# A nanobody against a bacterial deaminase

The target was a deaminase from a Marinimicrobia bacterium, possibly one domain of a larger protein. The site was a mostly helical surface where leucines lay among polar and charged side chains.

Target sequence: MTEKRNRVSWSEYFMNIAREVATRSTCDRKSVGAVIVRGKTILSTGYNGSIKGVEHCDDVGHEMENDHCVRTIHAEANAIVQAAKHGIRIEESEIYVTASPCYNCFKMIANSGINKIYFGEFYRDENVIELAKLLDIGLTDLSK

Starting nanobody (VHH): EVQLVESGGGLVQAGGSLRLSCVASGITLENHALAWYRQPPGNERDWVATIYEDKSSEADSVKGRFTVSRDNAKNTLYLQMNSLEPEDTATYYCWDMDAEIWGQGTLVTVSS

Here is the predicted structure of the unmutated complex.
């Protein structure tokens, strides 16, 4: 009998893609990647990085506020903005993020109509978990 | 100047009740996500309760005993604490998630 092929689950498949997206990050403190999906179709991607035309954190150092680098745009925000730039509807979709979203990114995710969030590791902002429950937005820890 | 000021803490016997208040100035709390945290002596800060619009939830350890609420007309967040136990002894902080500011804290001591 032939050995059964091991196929990754859909959630692991999309999280692995988000991790590859993260490799383009311009922030050396934390590389984050995000992938927006509907059904089995990738709608948008984003990684954290400096604003276009501004020096990277690697070149000039980080600007920190409340333990967050404020010089860069987060992966989730960039994925949402890319969808908007290209006229791609992201309502009723899922987002895969390599690190759990901060509150600002969570607000953008919630208001964009994305209704499921998958994350690969917990990374600060524990209060987002409780707010997701309150708003009935799926929040799944894929590190478990 | 933007600030949150907690009050209502103090010494209370086990089984007692207290109501904490968190009054905001320089910002409006309406439509903000707000939370209560507590820091027991020598320990890390723990989540207690969150309120957003007309929805709220409490940590399992205080569920059924503590109720978070707010009064938008008074720009105030409340925490009603009933059936207090010695393990509830902590400094209680309010947190405005939108403004990303903490209050100064109010100490609650529950004696047996």
């Amino acid at each position: 009998m032939t050995e059964k092929r091991n196929r990754v689950s859909w959630s692991e498949y999309f999280m692995n893609i988000a991790r590859e997206v993260a490799t383009r990050s311009t922030c050396d403190r934390k590389s984050v990647g995000a992938v927006i999906v509907r059904g089995k179709t990738i709608l948008s991607t984003g990684y954290n990085g400096s604003i276009k035309g501004v020096e990277h954190c690697d070149d000039v150092g980080h600007e920190m506020e409340n333990d967050h680098c404020v010089r860069t745009i987060h992966a989730e925000a960039n994925a949402i903005v890319q969808a908007a730039k290209h006229g791609i509807r992201i309502e009723e979709s899922e987002i895969y993020v390599t690190a759990s979203p901060c509150y600002n990114c969570f607000k953008m995710i919630a208001n964009s109509g994305i209704n499921k969030i998958y994350f690969g590791e917990f990374y600060r902002d524990e209060n987002v978990i409780e707010l997701a429950k309150l708003l009935d937005i799926g929040l799944t820890d894929l590190s478990k | 100047e933007v600030q949150l000021v907690e009050s209502g803490g103090g010494l209370v016997q086990a089984g007692g009740s207290l109501r904490l208040s968190c009054v905001a100035s320089g910002i409006t709390l309406e439509n903000h996500a707000l939370a209560w945290y507590r820091q027991p002596p020598g320990n890390e800060r723990d989540w207690v309760a969150t309120i957003y619009e007309d929805k709220s939830s409490e940590a399992d350890s205080v569920k059924g005993r503590f109720t978070v609420s707010r009064d938008n007309a008074k720009n105030t967040l409340y925490l009603q604490m009933n059936s207090l136990e010695p393990e509830d002894t902590a400094t209680y902080y309010c947190w405005d998630m939108d403004a990303e500011i903490w209050g100064q804290g109010t100490l609650v001591t529950v004696s047996s």

All structures and changes in binding described here came from computation, not experiment. Numbering runs sequentially along each chain and follows no antibody scheme.

At the start, the binder's Ala33 in CDR1 and Met97 and Asp98 in CDR3 gathered around target Tyr103. Its CDR2 residues Tyr52 and Lys55 covered a patch formed by target Leu131, Leu134 and Leu135, while framework Tyr37 and Trp47 rested on target Asn127 and Glu130, respectively.

## CDR2 and CDR3 across the helices

The first candidate combined p.Ser56Thr and p.Ser57Arg in CDR2 with p.Met97Asn in CDR3, and was expected to be a weaker binder than the start. Both serines had only grazed target Leu134, whereas Met97 had lain against target Tyr103 and Asn127. Shorter, polar asparagine may have filled that space poorly, but the candidate could not be placed reliably, leaving the cause open.

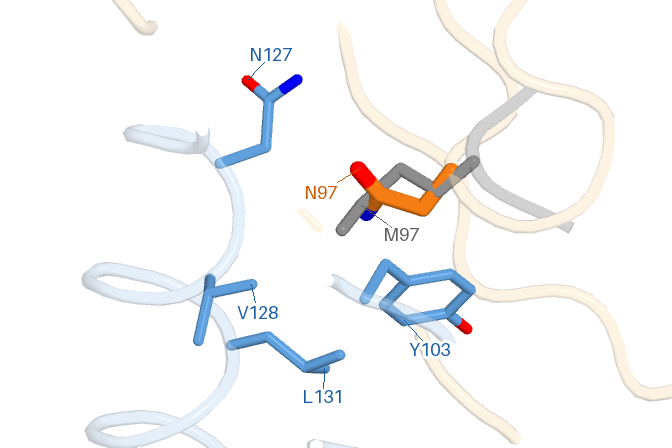
Position 97 is shown for p.Met97Asn, with the old side chain gray, the new one orange, and target residues including Tyr103 and Asn127 blue. These views use one predicted model apiece and draw its polar contacts as dashes; the discussion ignores those that don't recur across predictions.

Together, p.Tyr52Gln, p.Met97Asn and p.Asp98Asn were computed to be strongly unfavorable, and the start remained the running best. Binder Tyr52 had covered target Leu131 and Leu135, while Asp98 had hydrogen-bonded to target Tyr103 and formed a salt bridge with target Lys107. No dependable pose emerged. The three amides removed both hydrophobic surface and a negative charge, and either loss could have mattered.

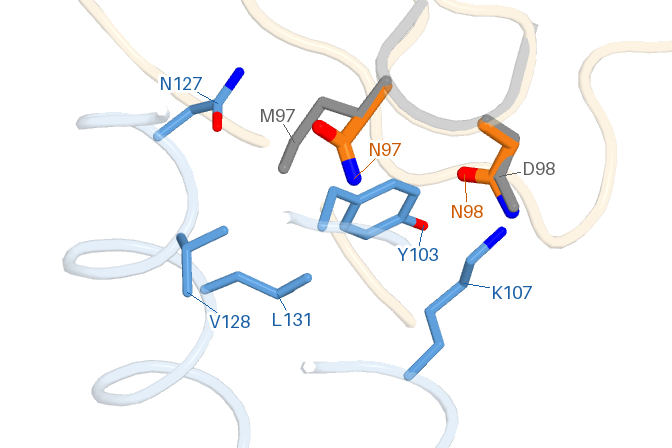
The substitutions p.Met97Asn and p.Asp98Asn are overlaid on the earlier pose near target Tyr103, Lys107 and Asn127.

With p.Thr50Ile and p.Glu53Phe in CDR2 and p.Glu100Lys in CDR3, the next candidate was expected to be a stronger binder and became the running best. Binder Thr50 had skimmed target Glu130 and Leu134, whereas Ile50 settled against target Glu130 and Leu131. Position 53 made no lasting contact before or after. Position 100 traded a hydrogen bond to target Asn66 for glancing contact with target Asn104 and Glu126. Added hydrophobic packing was a plausible explanation, although no substitution was tested alone.

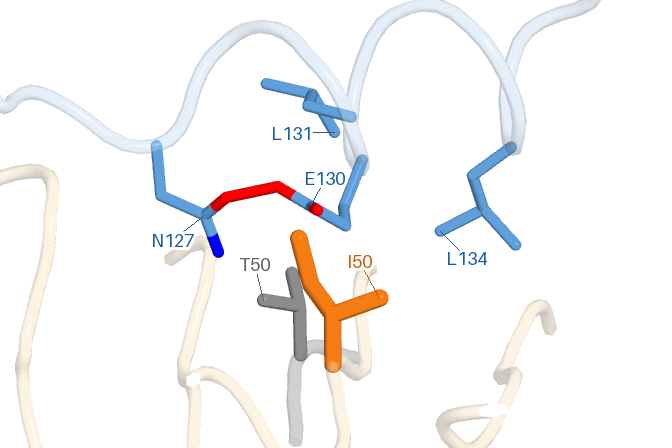
Target Glu130, Leu131 and Leu134 are drawn around p.Thr50Ile.

On its own, p.Ala35Ser in CDR1 was computed to be favorable and was carried forward. The substitution added a hydroxyl group, but neither alanine nor serine touched the target consistently, so the contacts did not explain the gain.

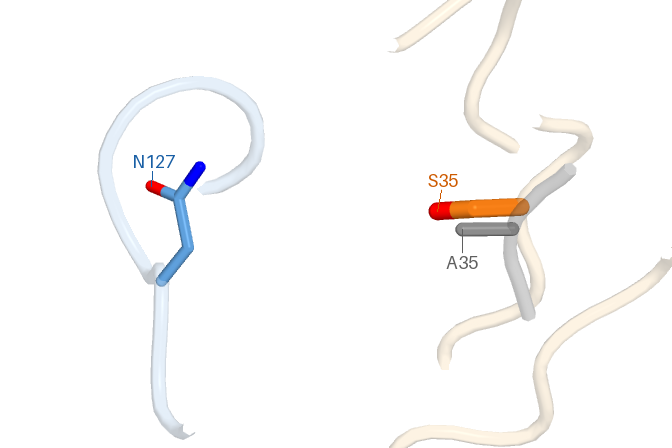
The substitution p.Ala35Ser is shown with target Asn127.

A candidate carrying p.Ile50Tyr, p.Tyr52Val and p.Asp98Asn was expected to be a much weaker binder than the running best. Binder Ile50 and Tyr52 had shared target Leu131, and Asp98 had paired with target Lys107. The new pose was uncertain. Redistributing bulk within CDR2 may have spoiled the fit, and neutral asparagine could not have kept the salt bridge.

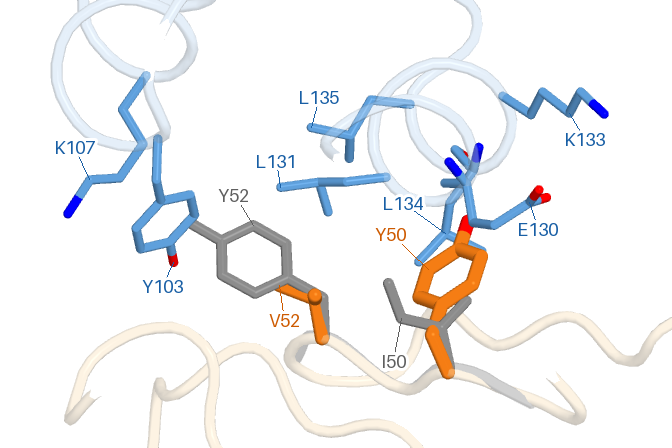
Laid onto the earlier pose, p.Ile50Tyr and p.Tyr52Val appear beside target Glu130, Leu131, Leu134 and Leu135.

Within CDR3, the combination of p.Met97Gln, p.Asp98Tyr and p.Lys100Met was computed to be highly unfavorable. Binder Gln97 stayed on target Tyr103 and added a hydrogen bond to the backbone of target Asn127. Binder Tyr98 also leaned on Tyr103, but lacked aspartate's hydrogen bond and salt bridge. In the running best, Lys100 had formed a salt bridge with target Glu126, which Met100 merely brushed. The lost charge pairing probably outweighed the new contacts.

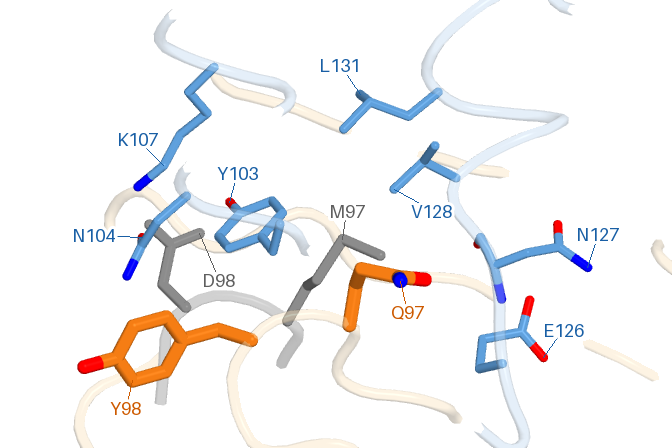
The substitutions p.Met97Gln and p.Asp98Tyr are shown among target Tyr103, Lys107, Glu126 and Asn127.

## CDR2 and the leucine patch

Introducing p.Ile50Tyr, p.Tyr52Leu and p.Met97Gln gave a candidate expected to be a far weaker binder. Before these substitutions, Ile50 had met target Glu130 and Leu131, Tyr52 had covered target Leu131 and Leu135, and Met97 had touched target Tyr103. A ring at position 50 may have been too bulky, but without a trustworthy pose or separate tests, that remained a guess.

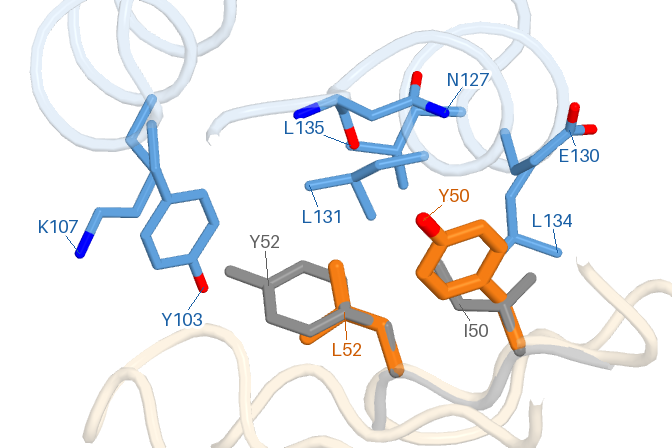
An overlay on the earlier pose shows p.Tyr52Leu and p.Ile50Tyr with target Glu130, Leu131 and Leu135.

The single substitution p.Ser57Asn was computed to be unfavorable and was set aside. Serine and the larger asparagine both made only marginal contact with target Leu134, so the interface offered no clear reason.

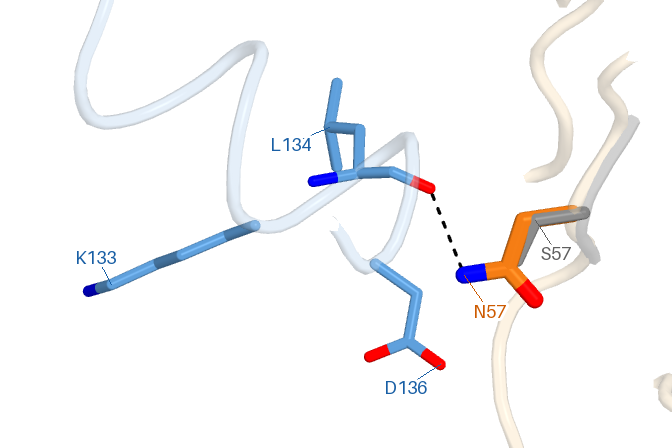
With the old binder laid onto the new pose, p.Ser57Asn is shown near target Lys133, Leu134 and Asp136.

When p.Ser57Asn was joined by p.Tyr52Leu and p.Lys55Ile, the candidate was expected to be a stronger binder, and all three entered the running best. The nanobody shifted on the target. Position 52 exchanged target Leu131 for Lys107, position 55 exchanged target Leu134 for Ala110, and both kept target Leu135. Binder Asn57 now hydrogen-bonded to the backbone of target Leu134 and rested on Leu135.

Elsewhere, the backbone of binder Asn31 gained a hydrogen bond to target Lys107, Ala33 moved from target Tyr103 to Leu131, and Trp47 moved from target Glu130 to Leu134. The aliphatic side chains plausibly suited this largely nonpolar surface, and the shift may explain why Asn57 found a partner it had lacked alone.

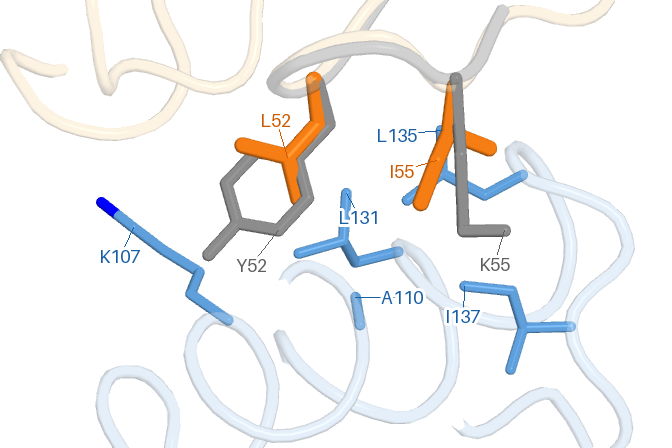
Target Lys107, Ala110, Leu131 and Leu135 surround p.Tyr52Leu and p.Lys55Ile, with the old binder superposed on the new pose.

The set p.Ala33Gly, p.Ile50Phe and p.Asn57Arg was computed to be very unfavorable. Binder Ala33 had touched target Leu131, Ile50 had lain across target Leu134 and Leu135, and Asn57 had bonded to the target backbone. No reliable placement was found. Glycine's missing methyl, phenylalanine's bulk or arginine's length could each have disturbed that arrangement.

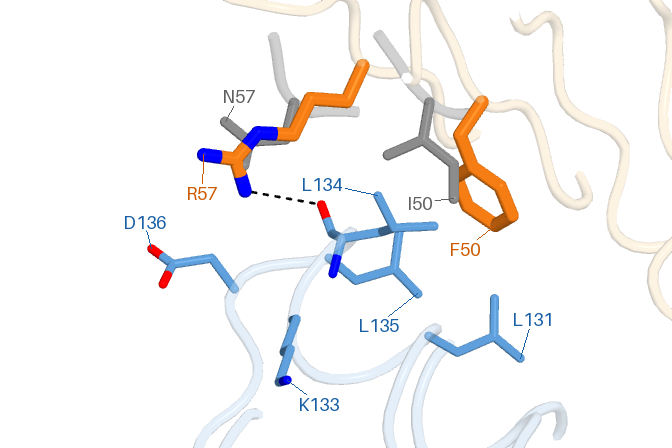
The substitutions p.Ile50Phe and p.Asn57Arg are drawn with target Leu131, Leu134, Leu135 and Asp136.

After p.Ile55Lys, p.Asn57Lys and p.Met97Tyr, the nanobody was expected to be a weaker binder. Its Lys55 kept target Ala110 but exchanged Leu135 for Ile137. Its Lys57 formed a salt bridge with target Asp136, giving up the backbone hydrogen bond and its own contact with target Leu135. Binder Tyr97 retained methionine's partners, target Tyr103 and Leu131. The new salt bridge may not have repaid the reduced coverage of Leu135.

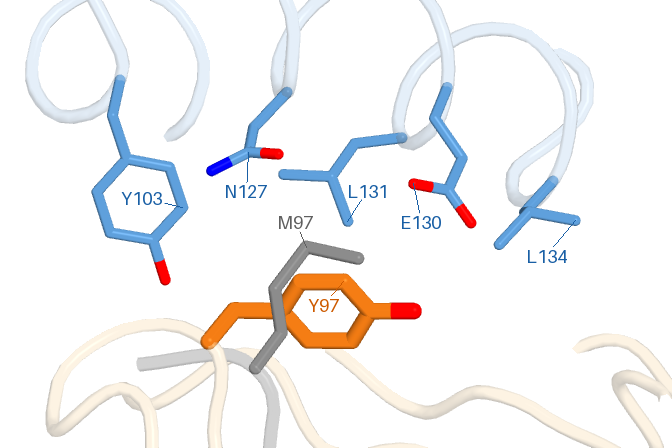
The substitution p.Met97Tyr is shown beside target Tyr103, Asn127 and Leu131.

## Around target Tyr103 and Lys107

Tested alone, p.Asp98Ile was computed to be unfavorable. Isoleucine preserved packing against target Tyr103 but could neither hydrogen-bond to it nor pair with target Lys107. Nearby, binder Met97 lost contact with Tyr103, and the backbone of binder Asn31 switched its hydrogen bond from Lys107 to Tyr103. This suggested that the carboxylate supplied something packing could not replace.

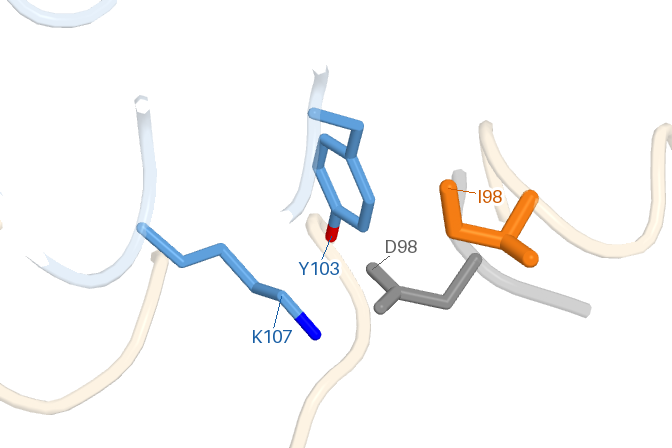
Target Tyr103 and Lys107 are drawn next to p.Asp98Ile.

The reversion p.Leu52Tyr produced a candidate expected to be a much weaker binder. Tyrosine kept target Leu135 but left Lys107 for Leu131, and the pose shifted. Binder Trp47 and Ile50 returned to target Glu130, losing target Leu134 and Leu135, respectively, and binder Asn31 lost its backbone hydrogen bond. This isolated position 52 and suggested that leucine helped maintain the newer pose.

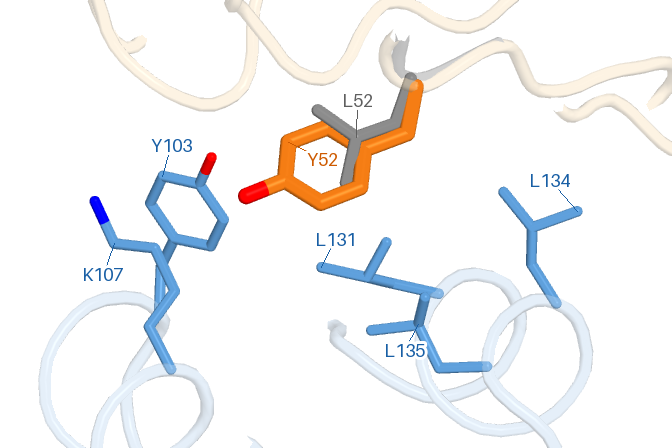
The old binder is laid onto the new pose to show p.Leu52Tyr with target Lys107, Leu131 and Leu135.

Combining p.Leu52Lys, p.Ile55Met and p.Asp98Leu was computed to be strongly unfavorable. The nanobody moved, and its positions 52 and 55 both settled on target Leu134, abandoning target Lys107, Ala110 and Leu135. Binder Leu98 made no persistent contact, so aspartate's interactions vanished. Repulsion between binder Lys52 and target Lys107 may have contributed to the movement.

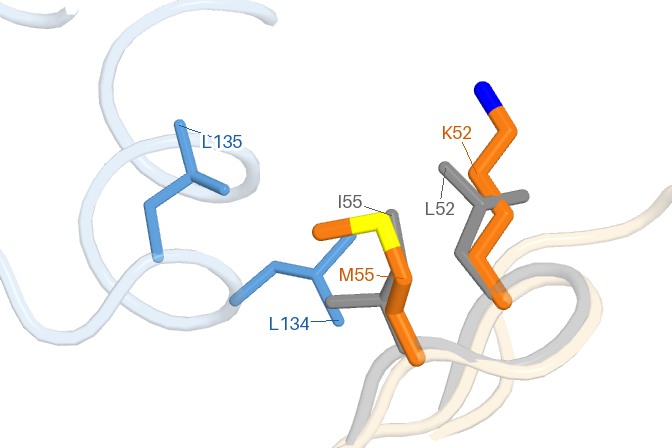
The substitutions p.Leu52Lys and p.Ile55Met appear with target Leu134 and Leu135, with the old binder overlaid on the new pose.

With p.Asp98Arg as its only substitution, a candidate was expected to be a far weaker binder. Arginine still lay against target Tyr103, but the hydrogen bond and salt bridge disappeared, as did binder Met97's contact with that tyrosine. Placing a positive charge near target Lys107 probably explained why the penalty exceeded that of neutral isoleucine.

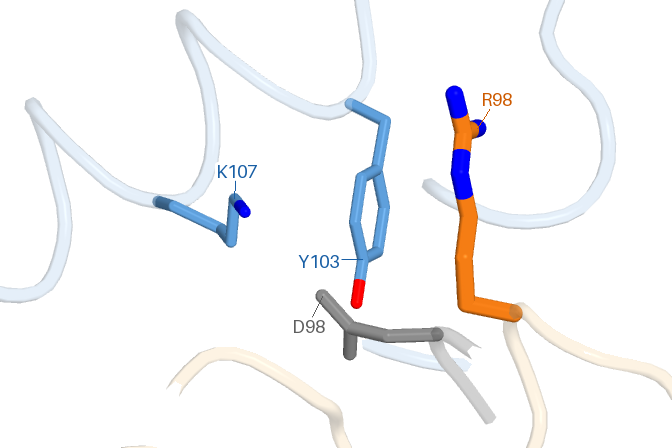
The substitution p.Asp98Arg is shown alongside target Tyr103 and Lys107.

The combination of p.Asn31Gly, p.Ala33Ile and p.Leu52Phe was computed to be roughly neutral, leaving the running best in place. Binder Gly31 kept the backbone hydrogen bond to target Lys107, which required no side chain. Binder Ile33 reached target Tyr103 and Lys107 as well as Leu131. Binder Phe52 kept Lys107 and exchanged target Leu135 for Ala110 and Asn111, while its neighbor Phe53 lost contact with Lys107. Gains and losses may have canceled.

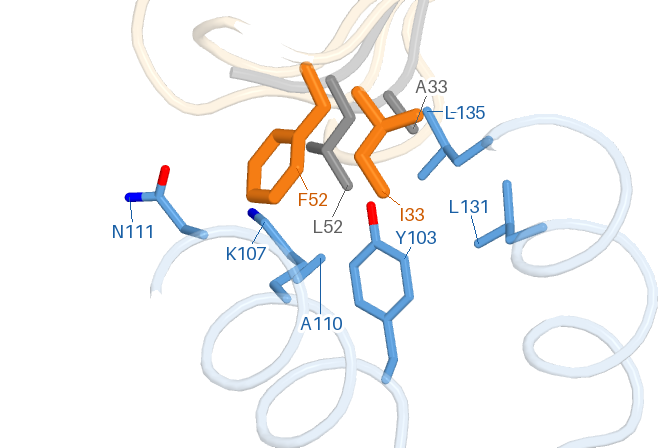
Target Tyr103, Lys107, Ala110, Asn111 and Leu131 are drawn around p.Leu52Phe and p.Ala33Ile.

## The interface as a whole

The overall best design carried p.Ala35Ser, p.Thr50Ile, p.Tyr52Leu, p.Glu53Phe, p.Lys55Ile, p.Ser57Asn and p.Glu100Lys. It was expected to be a much stronger binder than the start, and its interface was modelled with confidence.

Its sequence: EVQLVESGGGLVQAGGSLRLSCVASGITLENHALSWYRQPPGNERDWVAIILFDISNEADSVKGRFTVSRDNAKNTLYLQMNSLEPEDTATYYCWDMDAKIWGQGTLVTVSS

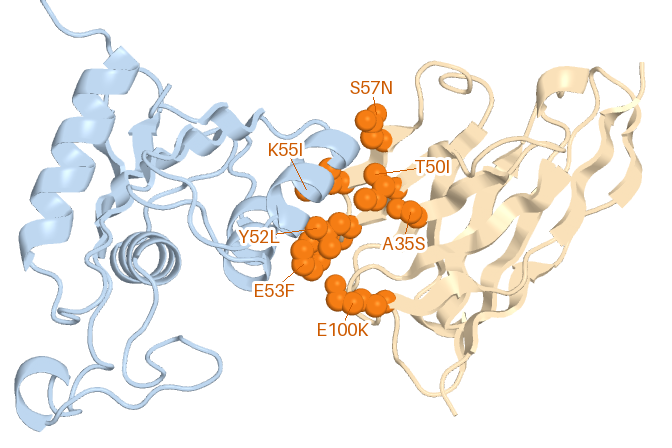
The whole complex is shown with the target pale blue, the binder pale orange, and side chains that differ from the start as orange spheres.

The predictions favored a hydrophobic CDR2, with Ile50, Leu52 and Ile55 gathered around target Leu135, and Phe53 against target Lys107 and Asn111. Binder Ala33, Trp47 and Met97 covered the rest of the leucine patch. Asparagine at position 57 reached the target backbone only after its neighbors changed, and serine was preferred at position 35 for reasons the contacts did not reveal. The clearest polar preference was aspartate at position 98, linking target Tyr103 and Lys107.

The predictions argued against a hydrophobic or, especially, a positive residue at binder position 98, and against restoring Tyr52 once CDR2 had been remodelled, although phenylalanine was tolerated there in one combination. Aromatic residues at position 50, long basic residues at 57 and amides at 97 also looked worth avoiding, with less certainty because they appeared only alongside other substitutions.